# Substitutions in a nanobody against an SCP2 domain-containing protein

The target was an SCP2 domain-containing protein from Alcaligenaceae: MIDMLWRETLMLKVNTDERLVWRGRHLSTSFLLQVDQAEYVIQISAGRIATVKKGPFPIADWVFALRASEAAWLEFLKPLPKPGFHDVMAMLKLKQLKMEGDLYPLMSHLLYFKDVLASVRRCEVAV

The starting nanobody, numbered sequentially, was: QVQLVESGGGLVQAGGSLRLSCAASGFIFRIDAMAWYRQAPGKQRELVAAIFRDGRLYYADFVKGRFTISRGNAKNTVYLQMNSLSVEDTAVYYCATITTDRYGESTMYWGQGTQVTVSS

Predicted structure:
Amino acid sequence: MIDMLWRETLMLKVNTDERLVWRGRHLSTSFLLQVDQAEYVIQISAGRIATVKKGPFPIADWVFALRASEAAWLEFLKPLPKPGFHDVMAMLKLKQLKMEGDLYPLMSHLLYFKDVLASVRRCEVAV
Amino acid sequence: QVQLVESGGGLVQAGGSLRLSCAASGFIFRIDAMAWYRQAPGKQRELVAAIFRDGRLYYADFVKGRFTISRGNAKNTVYLQMNSLSVEDTAVYYCATITTDRYGESTMYWGQGTQVTVSS
Repeated sequence: MIDMLWRETLMLKVNTDERLVWRGRHLSTSFLLQVDQAEYVIQISAGRIATVKKGPFPIADWVFALRASEAAWLEFLKPLPKPGFHDVMAMLKLKQLKMEGDLYPLMSHLLYFKDVLASVRRCEVAV
Repeated sequence: QVQLVESGGGLVQAGGSLRLSCAASGFIFRIDAMAWYRQAPGKQRELVAAIFRDGRLYYADFVKGRFTISRGNAKNTVYLQMNSLSVEDTAVYYCATITTDRYGESTMYWGQGTQVTVSS
């Protein structure tokens, strides 16, 4: 389920990737990630995922938002996504994702965010 | 506050086995994931295995079927059964949890680690 990826797997993967954390070491921000009707606020502190909180949120308290359908996120999360779903900028160009709010933290650390969001690809093995 | 205590580390000869345990305690509303990481001297800490609340499992590729993660009956304890150990498995092994509070906020907590040393 995609909920487990954003709430749990993201923290497991990002917070011990020393190179990724280092690239985000000057970045502390918050953002909304929306999957259809489900909303998640992700807090980043010096490049680490500090918390993830699932909505609903009666008060909007994030710096920027990335909004897409479950289908769009599921394609993005494949090991080899289709062209146009490989990263959030490609999805924006195809109008499969919307970006809202103060985008400066996102754009100033774009490669960091691309790798953070992609970190959950290939994260499940049934035993 | 959540505290994690690892145990079961030690010295073992190559080809041997160890079973690591981790117990979570403190104010815990819900545990959504428990995981084992390891860090060898001079290397980056890496995810070894995870078990999720819904029973899904994750293993790193280097495990190659040698390790098994499992959860205790009380659901606040996680184990790592490590078989066919080699010198490359020598590291400090860390337990981690993802807990979620009653407001839906998920946070990651770490144990202090247990040393595993594999000798030839």

All changes in binding, like the structures behind them, came from prediction and not from measurement.

## F52Y

The first mutant added a hydroxyl to F52 in the binder's CDR2. The starting design, our baseline, had no reliable placement on the target, so its contacts were unknown. The substitution was predicted to be harmless, but the placement stayed uncertain and F52 was retained.

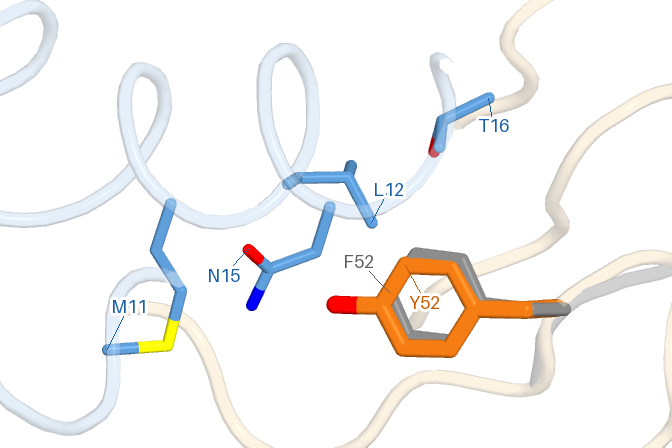
F52Y near target M11, L12, N15 and T16, with the old binder overlaid on the new pose (old side chain gray, new orange, target blue). Here and below, any dashes link polar atoms that lie close in one sampled model; the text goes by what most predictions agree on, which may be fewer bonds.

## Y58R

Also in CDR2, aromatic Y58, its partners unknown, became a positively charged arginine. The modelled interaction got weaker, with no trustworthy structure to say why.

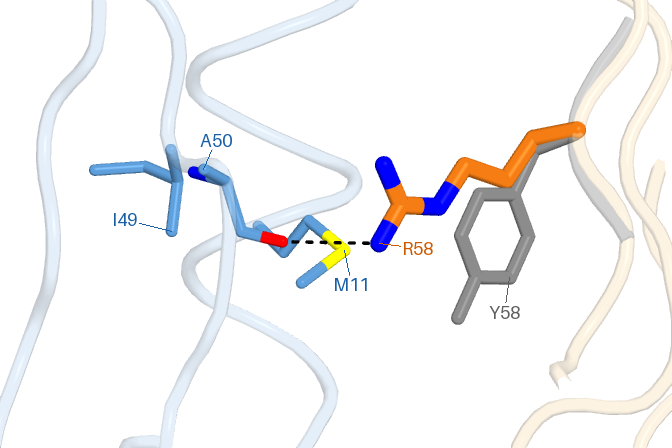
Y58R near target M11, I49 and A50, with the old binder overlaid on the new pose.

## D32I

In CDR1, acidic D32, likewise unplaced, gave way to hydrophobic isoleucine. This was predicted to be harmful, and the binding geometry remained unresolved.

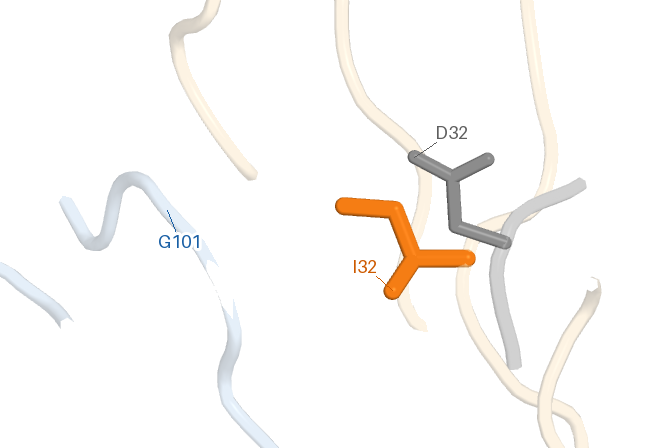
D32I near target G101, with the old binder overlaid on the new pose.

## L57I

Back in CDR2, L57, with no assignable contacts, became its isomer isoleucine. The modelled interaction was about the same, so leucine stayed. I57 did form a backbone-to-backbone hydrogen bond with target A126.

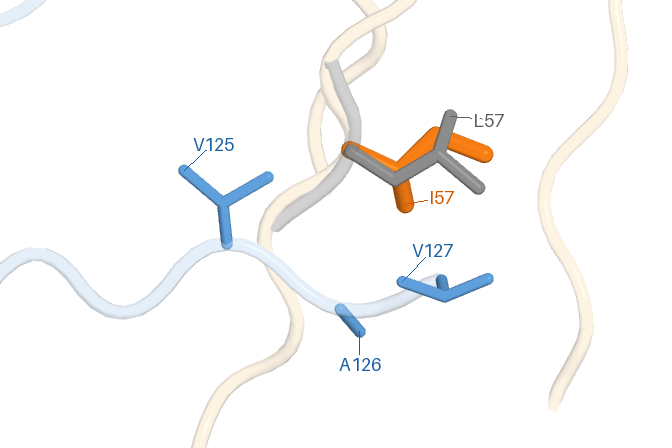
L57I beside target V125, A126 and V127.

## R56F+S106G

This mutant made CDR2's R56 aromatic and removed the side chain of CDR3's S106; neither had known partners. The pair was predicted to be harmful. No dependable pose emerged, and the two effects could not be separated.

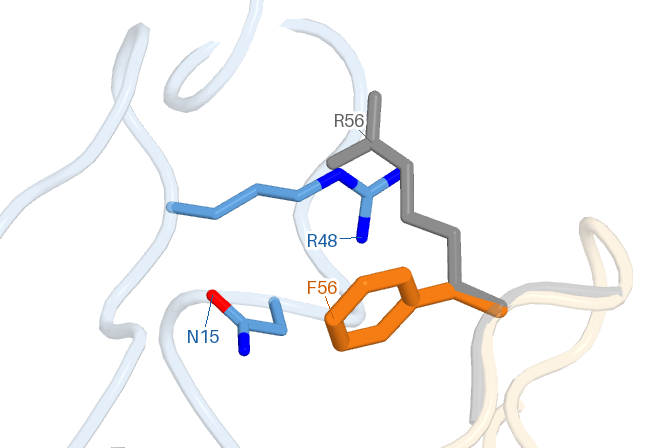
R56F near target N15 and R48, with the old binder overlaid on the new pose.

## F52V+I98A

Two hydrophobic residues with undetermined contacts, F52 in CDR2 and I98 in CDR3, were shortened together. The modelled interaction weakened. Lost nonpolar surface was a possible cause, though no reliable structure could confirm it.

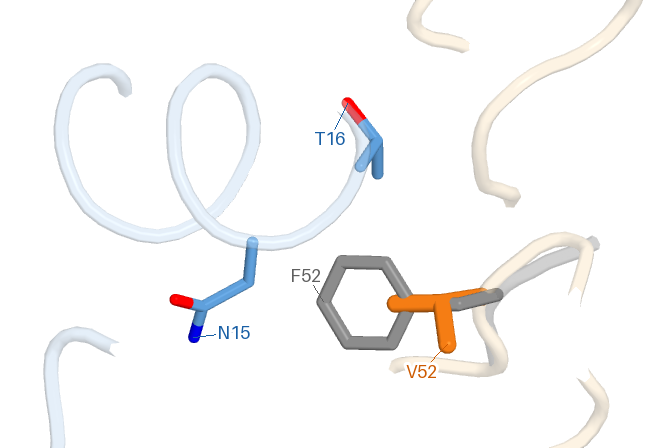
F52V near target N15 and T16, with the old binder overlaid on the new pose.

## F29Y

Still on the starting design, with its contacts unknown, F29 in CDR1 gained a hydroxyl. The substitution was predicted to be helpful, and this mutant became the baseline. The binder now had a credible pose, yet Y29 made no consistent contact with the target, so its effect may have been indirect.

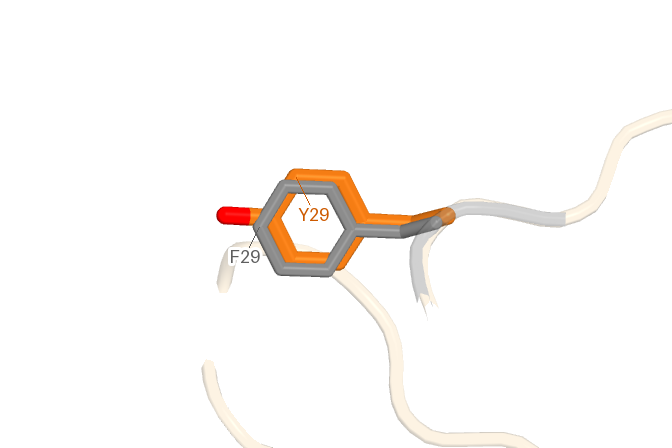
F29Y, with no target residue near enough to draw.

## Y103N+G104D

Two CDR3 neighbours changed next. Y103 had only grazed target K53, while G104 had shared a backbone hydrogen bond with target K54. The modelled interaction got stronger, and both substitutions joined the baseline.

N103 brushed K53 and K54. D104 kept the backbone bond and added both a salt bridge and a backbone hydrogen bond to target R7. An acid plausibly suited this basic patch, although the mutant did not isolate either substitution.

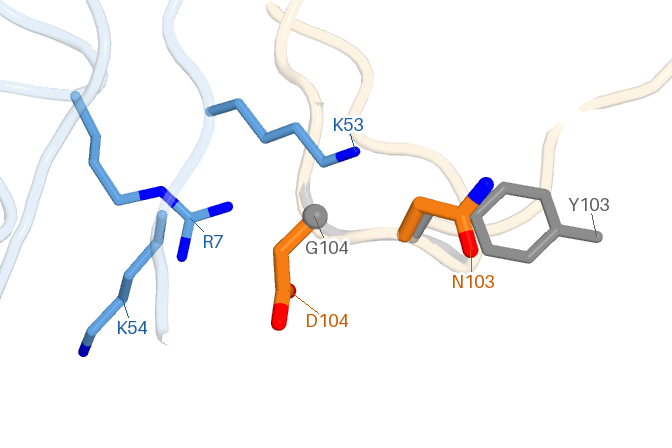
Y103N+G104D beside target R7, K53 and K54.

## R56W

R56 in CDR2, which lay against target M4 and V125, became tryptophan. The change was predicted to be harmless but no improvement, and it was not kept. W56 held both contacts and reached target M1, while binder L57 and D104 gained packing against target A126 and K54, respectively. Packing here apparently did not require a positive charge.

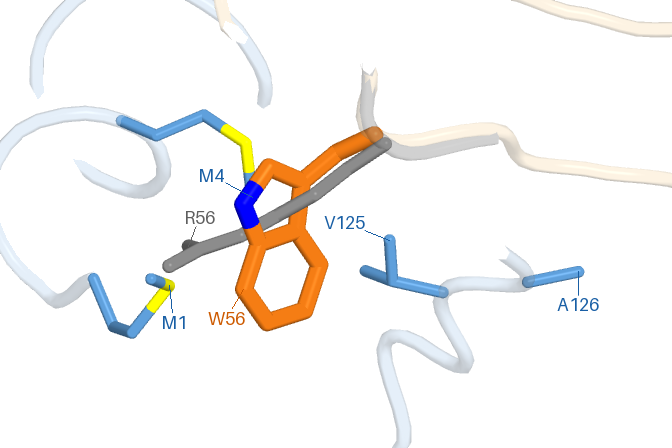
R56W among target M1, M4, V125 and A126.

## N103Q

N103 in CDR3, in light contact with target K53 and K54, was lengthened by one methylene. The modelled interaction became much weaker. Q103 still skimmed K53, and so small a difference in contacts did not explain the loss.

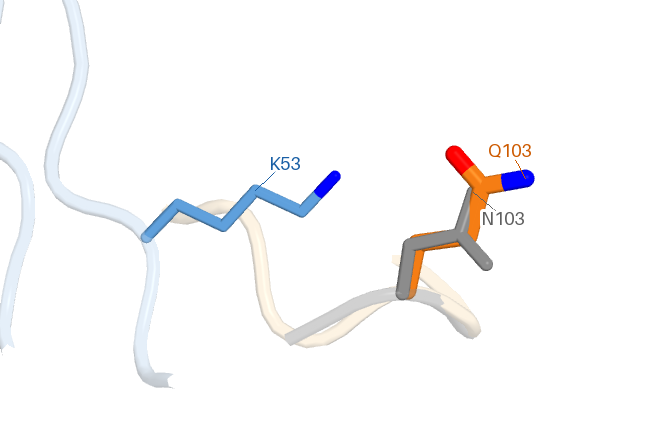
N103Q beside target K53.

## D32N+I98M

This mutant neutralized CDR1's D32, which sat against the like-charged target E8. It also put methionine in place of CDR3's I98, which nestled against target E8, M11 and L12. Together they were predicted to be very harmful, and the binder lost its defined placement. Any relief of charge repulsion was apparently outweighed, but either substitution could have been responsible.

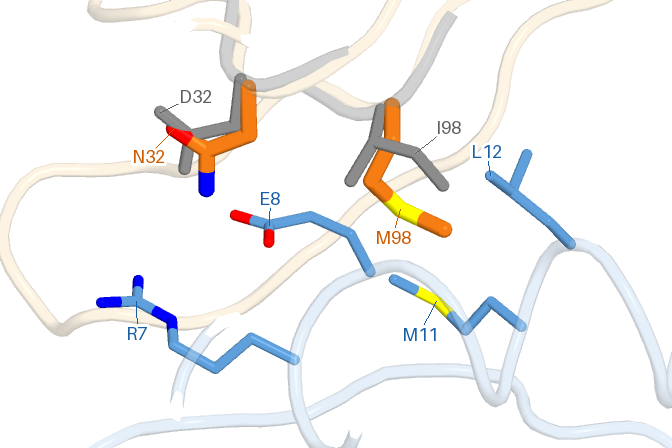
D32N+I98M overlaid on the earlier design's pose, near target R7, E8, M11 and L12.

## D104L

Leucine replaced CDR3's D104, the partner of target R7 and of the K54 backbone. The modelled interaction weakened sharply, leaving no reliable pose. Leucine could not form the salt bridge, but glycine had supported a pose without one, so hydrophobic bulk in this charged patch probably added to the cost.

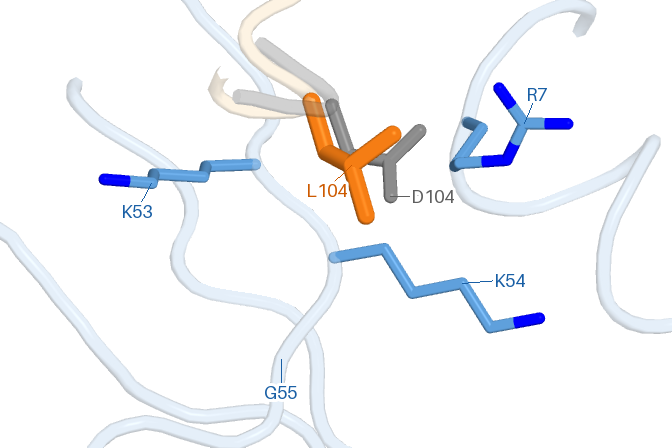
D104L near target R7, K53, K54 and G55.

## A35K

A35 in CDR1, just within reach of target L12, became lysine. This was predicted to be severely harmful, and the pose became uncertain. A long, charged side chain probably fitted poorly so close to that leucine.

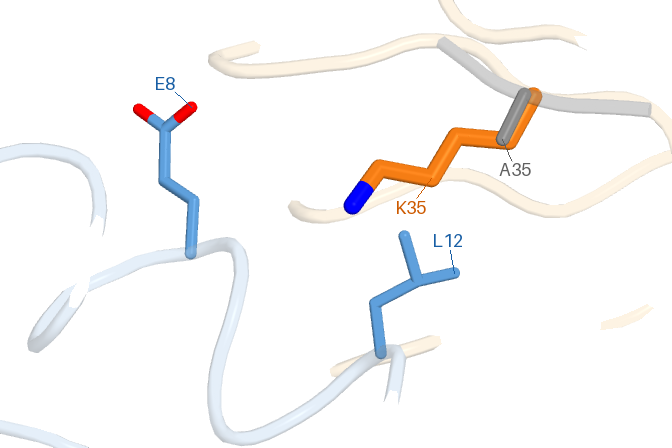
A35K near target E8 and L12.

## Y58H

Y58 in CDR2, now resting on target C123, was exchanged for histidine. The result was a far weaker modelled interaction. H58 lost that packing and made only glancing contact with target K13 and E124, suggesting that the smaller, more polar ring could not fill tyrosine's place.

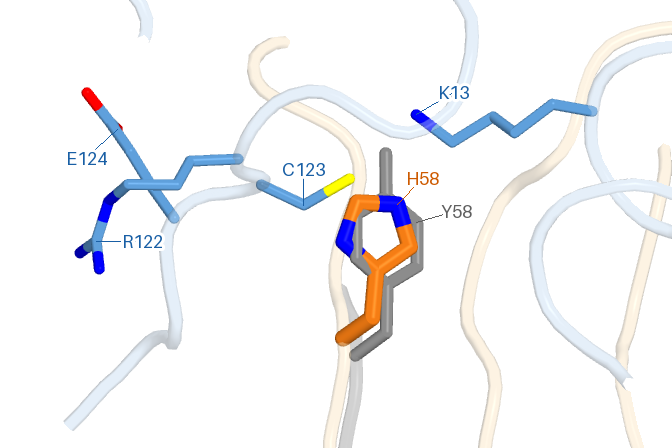
Y58H near target K13, R122, C123 and E124.

## L57I

In the current baseline, CDR2's L57 formed a backbone hydrogen bond with target A126. Changing it to isoleucine left the modelled interaction essentially unchanged, and L57 stayed. The bond persisted, as one might expect of a contact between main-chain atoms.

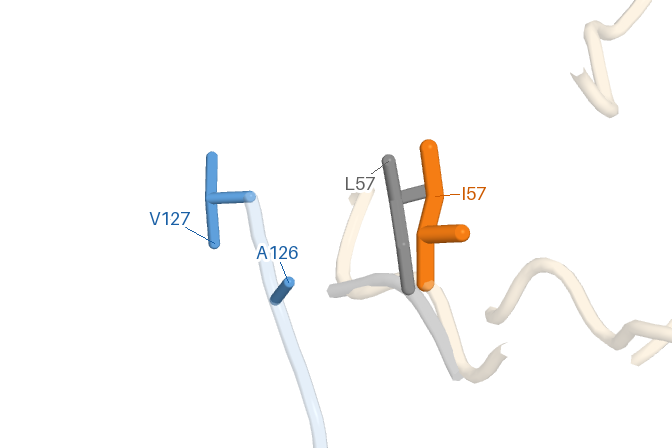
L57I beside target A126 and V127.

## M108W

M108 in CDR3, which leaned on target M11 and L12, became tryptophan. The substitution was predicted to be highly harmful. No convincing pose remained, perhaps because a large, rigid ring could not follow the helix surface as flexible methionine had.

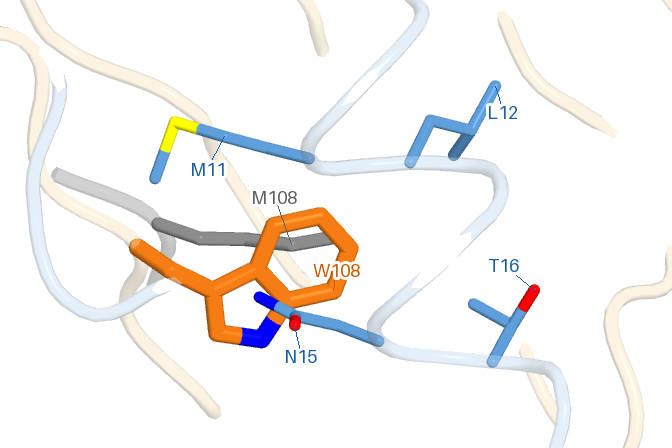
M108W near target M11, L12, N15 and T16.

## T99I

T99 in CDR3, which had no consistent target contact, became isoleucine. The modelled interaction strengthened, making this mutant the baseline. I99 also lacked a steady partner, but binder framework residue Q44 gained a hydrogen bond to the backbone of target E18. The substitution may have altered the loop and how the binder sat, though local contacts offered no explanation.

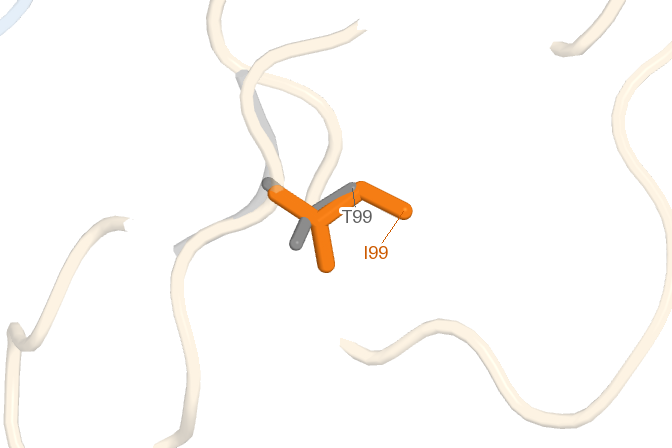
T99I, with no target residue near enough to draw.

## T100E+S106G

In CDR3, T100, which lightly touched target R7, became glutamate, and S106, whose backbone bonded to that of target V52, became glycine. The pair was predicted to be very harmful, and the binder could no longer be placed reliably. Glycine may have loosened the backbone pairing, but S106G was never tested alone.

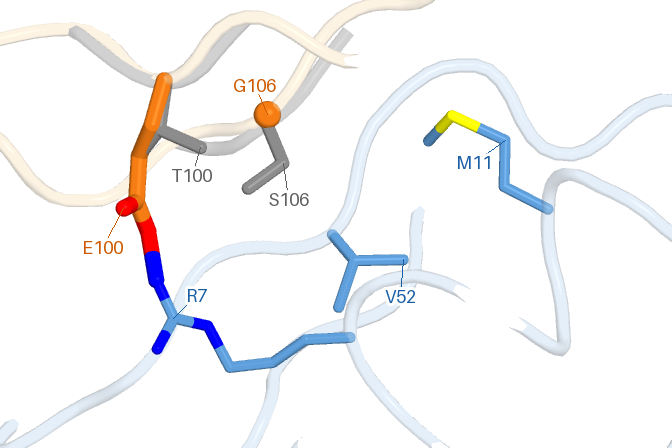
T100E+S106G near target R7, M11 and V52.

## F29Y+T99I+Y103N+G104D

The best design carried these four substitutions: QVQLVESGGGLVQAGGSLRLSCAASGFIYRIDAMAWYRQAPGKQRELVAAIFRDGRLYYADFVKGRFTISRGNAKNTVYLQMNSLSVEDTAVYYCATIITDRNDESTMYWGQGTQVTVSS

Its modelled interaction was far stronger than the starting design's, with moderate confidence in the interface.

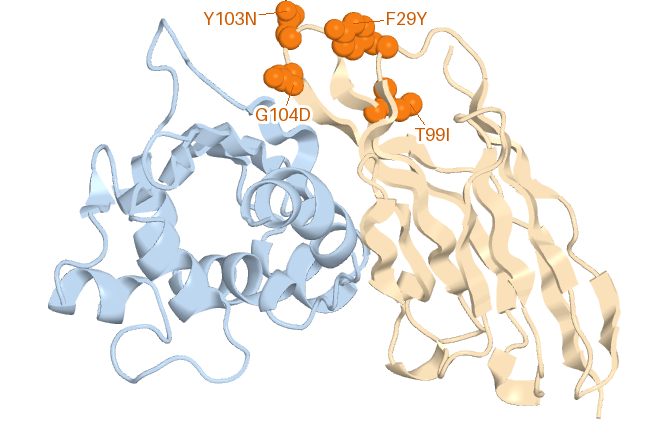
The whole final complex, with the target pale blue, the binder pale orange and the substituted side chains as orange spheres.

So what did this target want from a binder? The predictions favored hydrophobic side chains against the target helix bearing M4, E8, M11 and L12, supplied by binder F52, I98 and M108. Framework residues Y37, R45 and W110 extended that surface to target T16, and Q44 reached target E18.

They also favored an acid at binder position 104 facing target R7, which formed a salt bridge with binder D32 as well. Backbone bonds tied binder D104, S106 and L57 to target K54, V52 and A126, respectively. Tyrosine suited binder position 58, packing against target C123 and hydrogen-bonding to K13. Binder Y29 and I99 were preferred despite lacking steady target contacts, while positions 56 and 57 tolerated tryptophan and isoleucine, respectively.

The predictions argued against lysine at binder position 35, arginine or histidine at 58, glutamine at 103, leucine at 104 and tryptophan at 108. Replacing binder D32, I98 or S106 also looked risky, although the evidence for the last two came only from paired substitutions.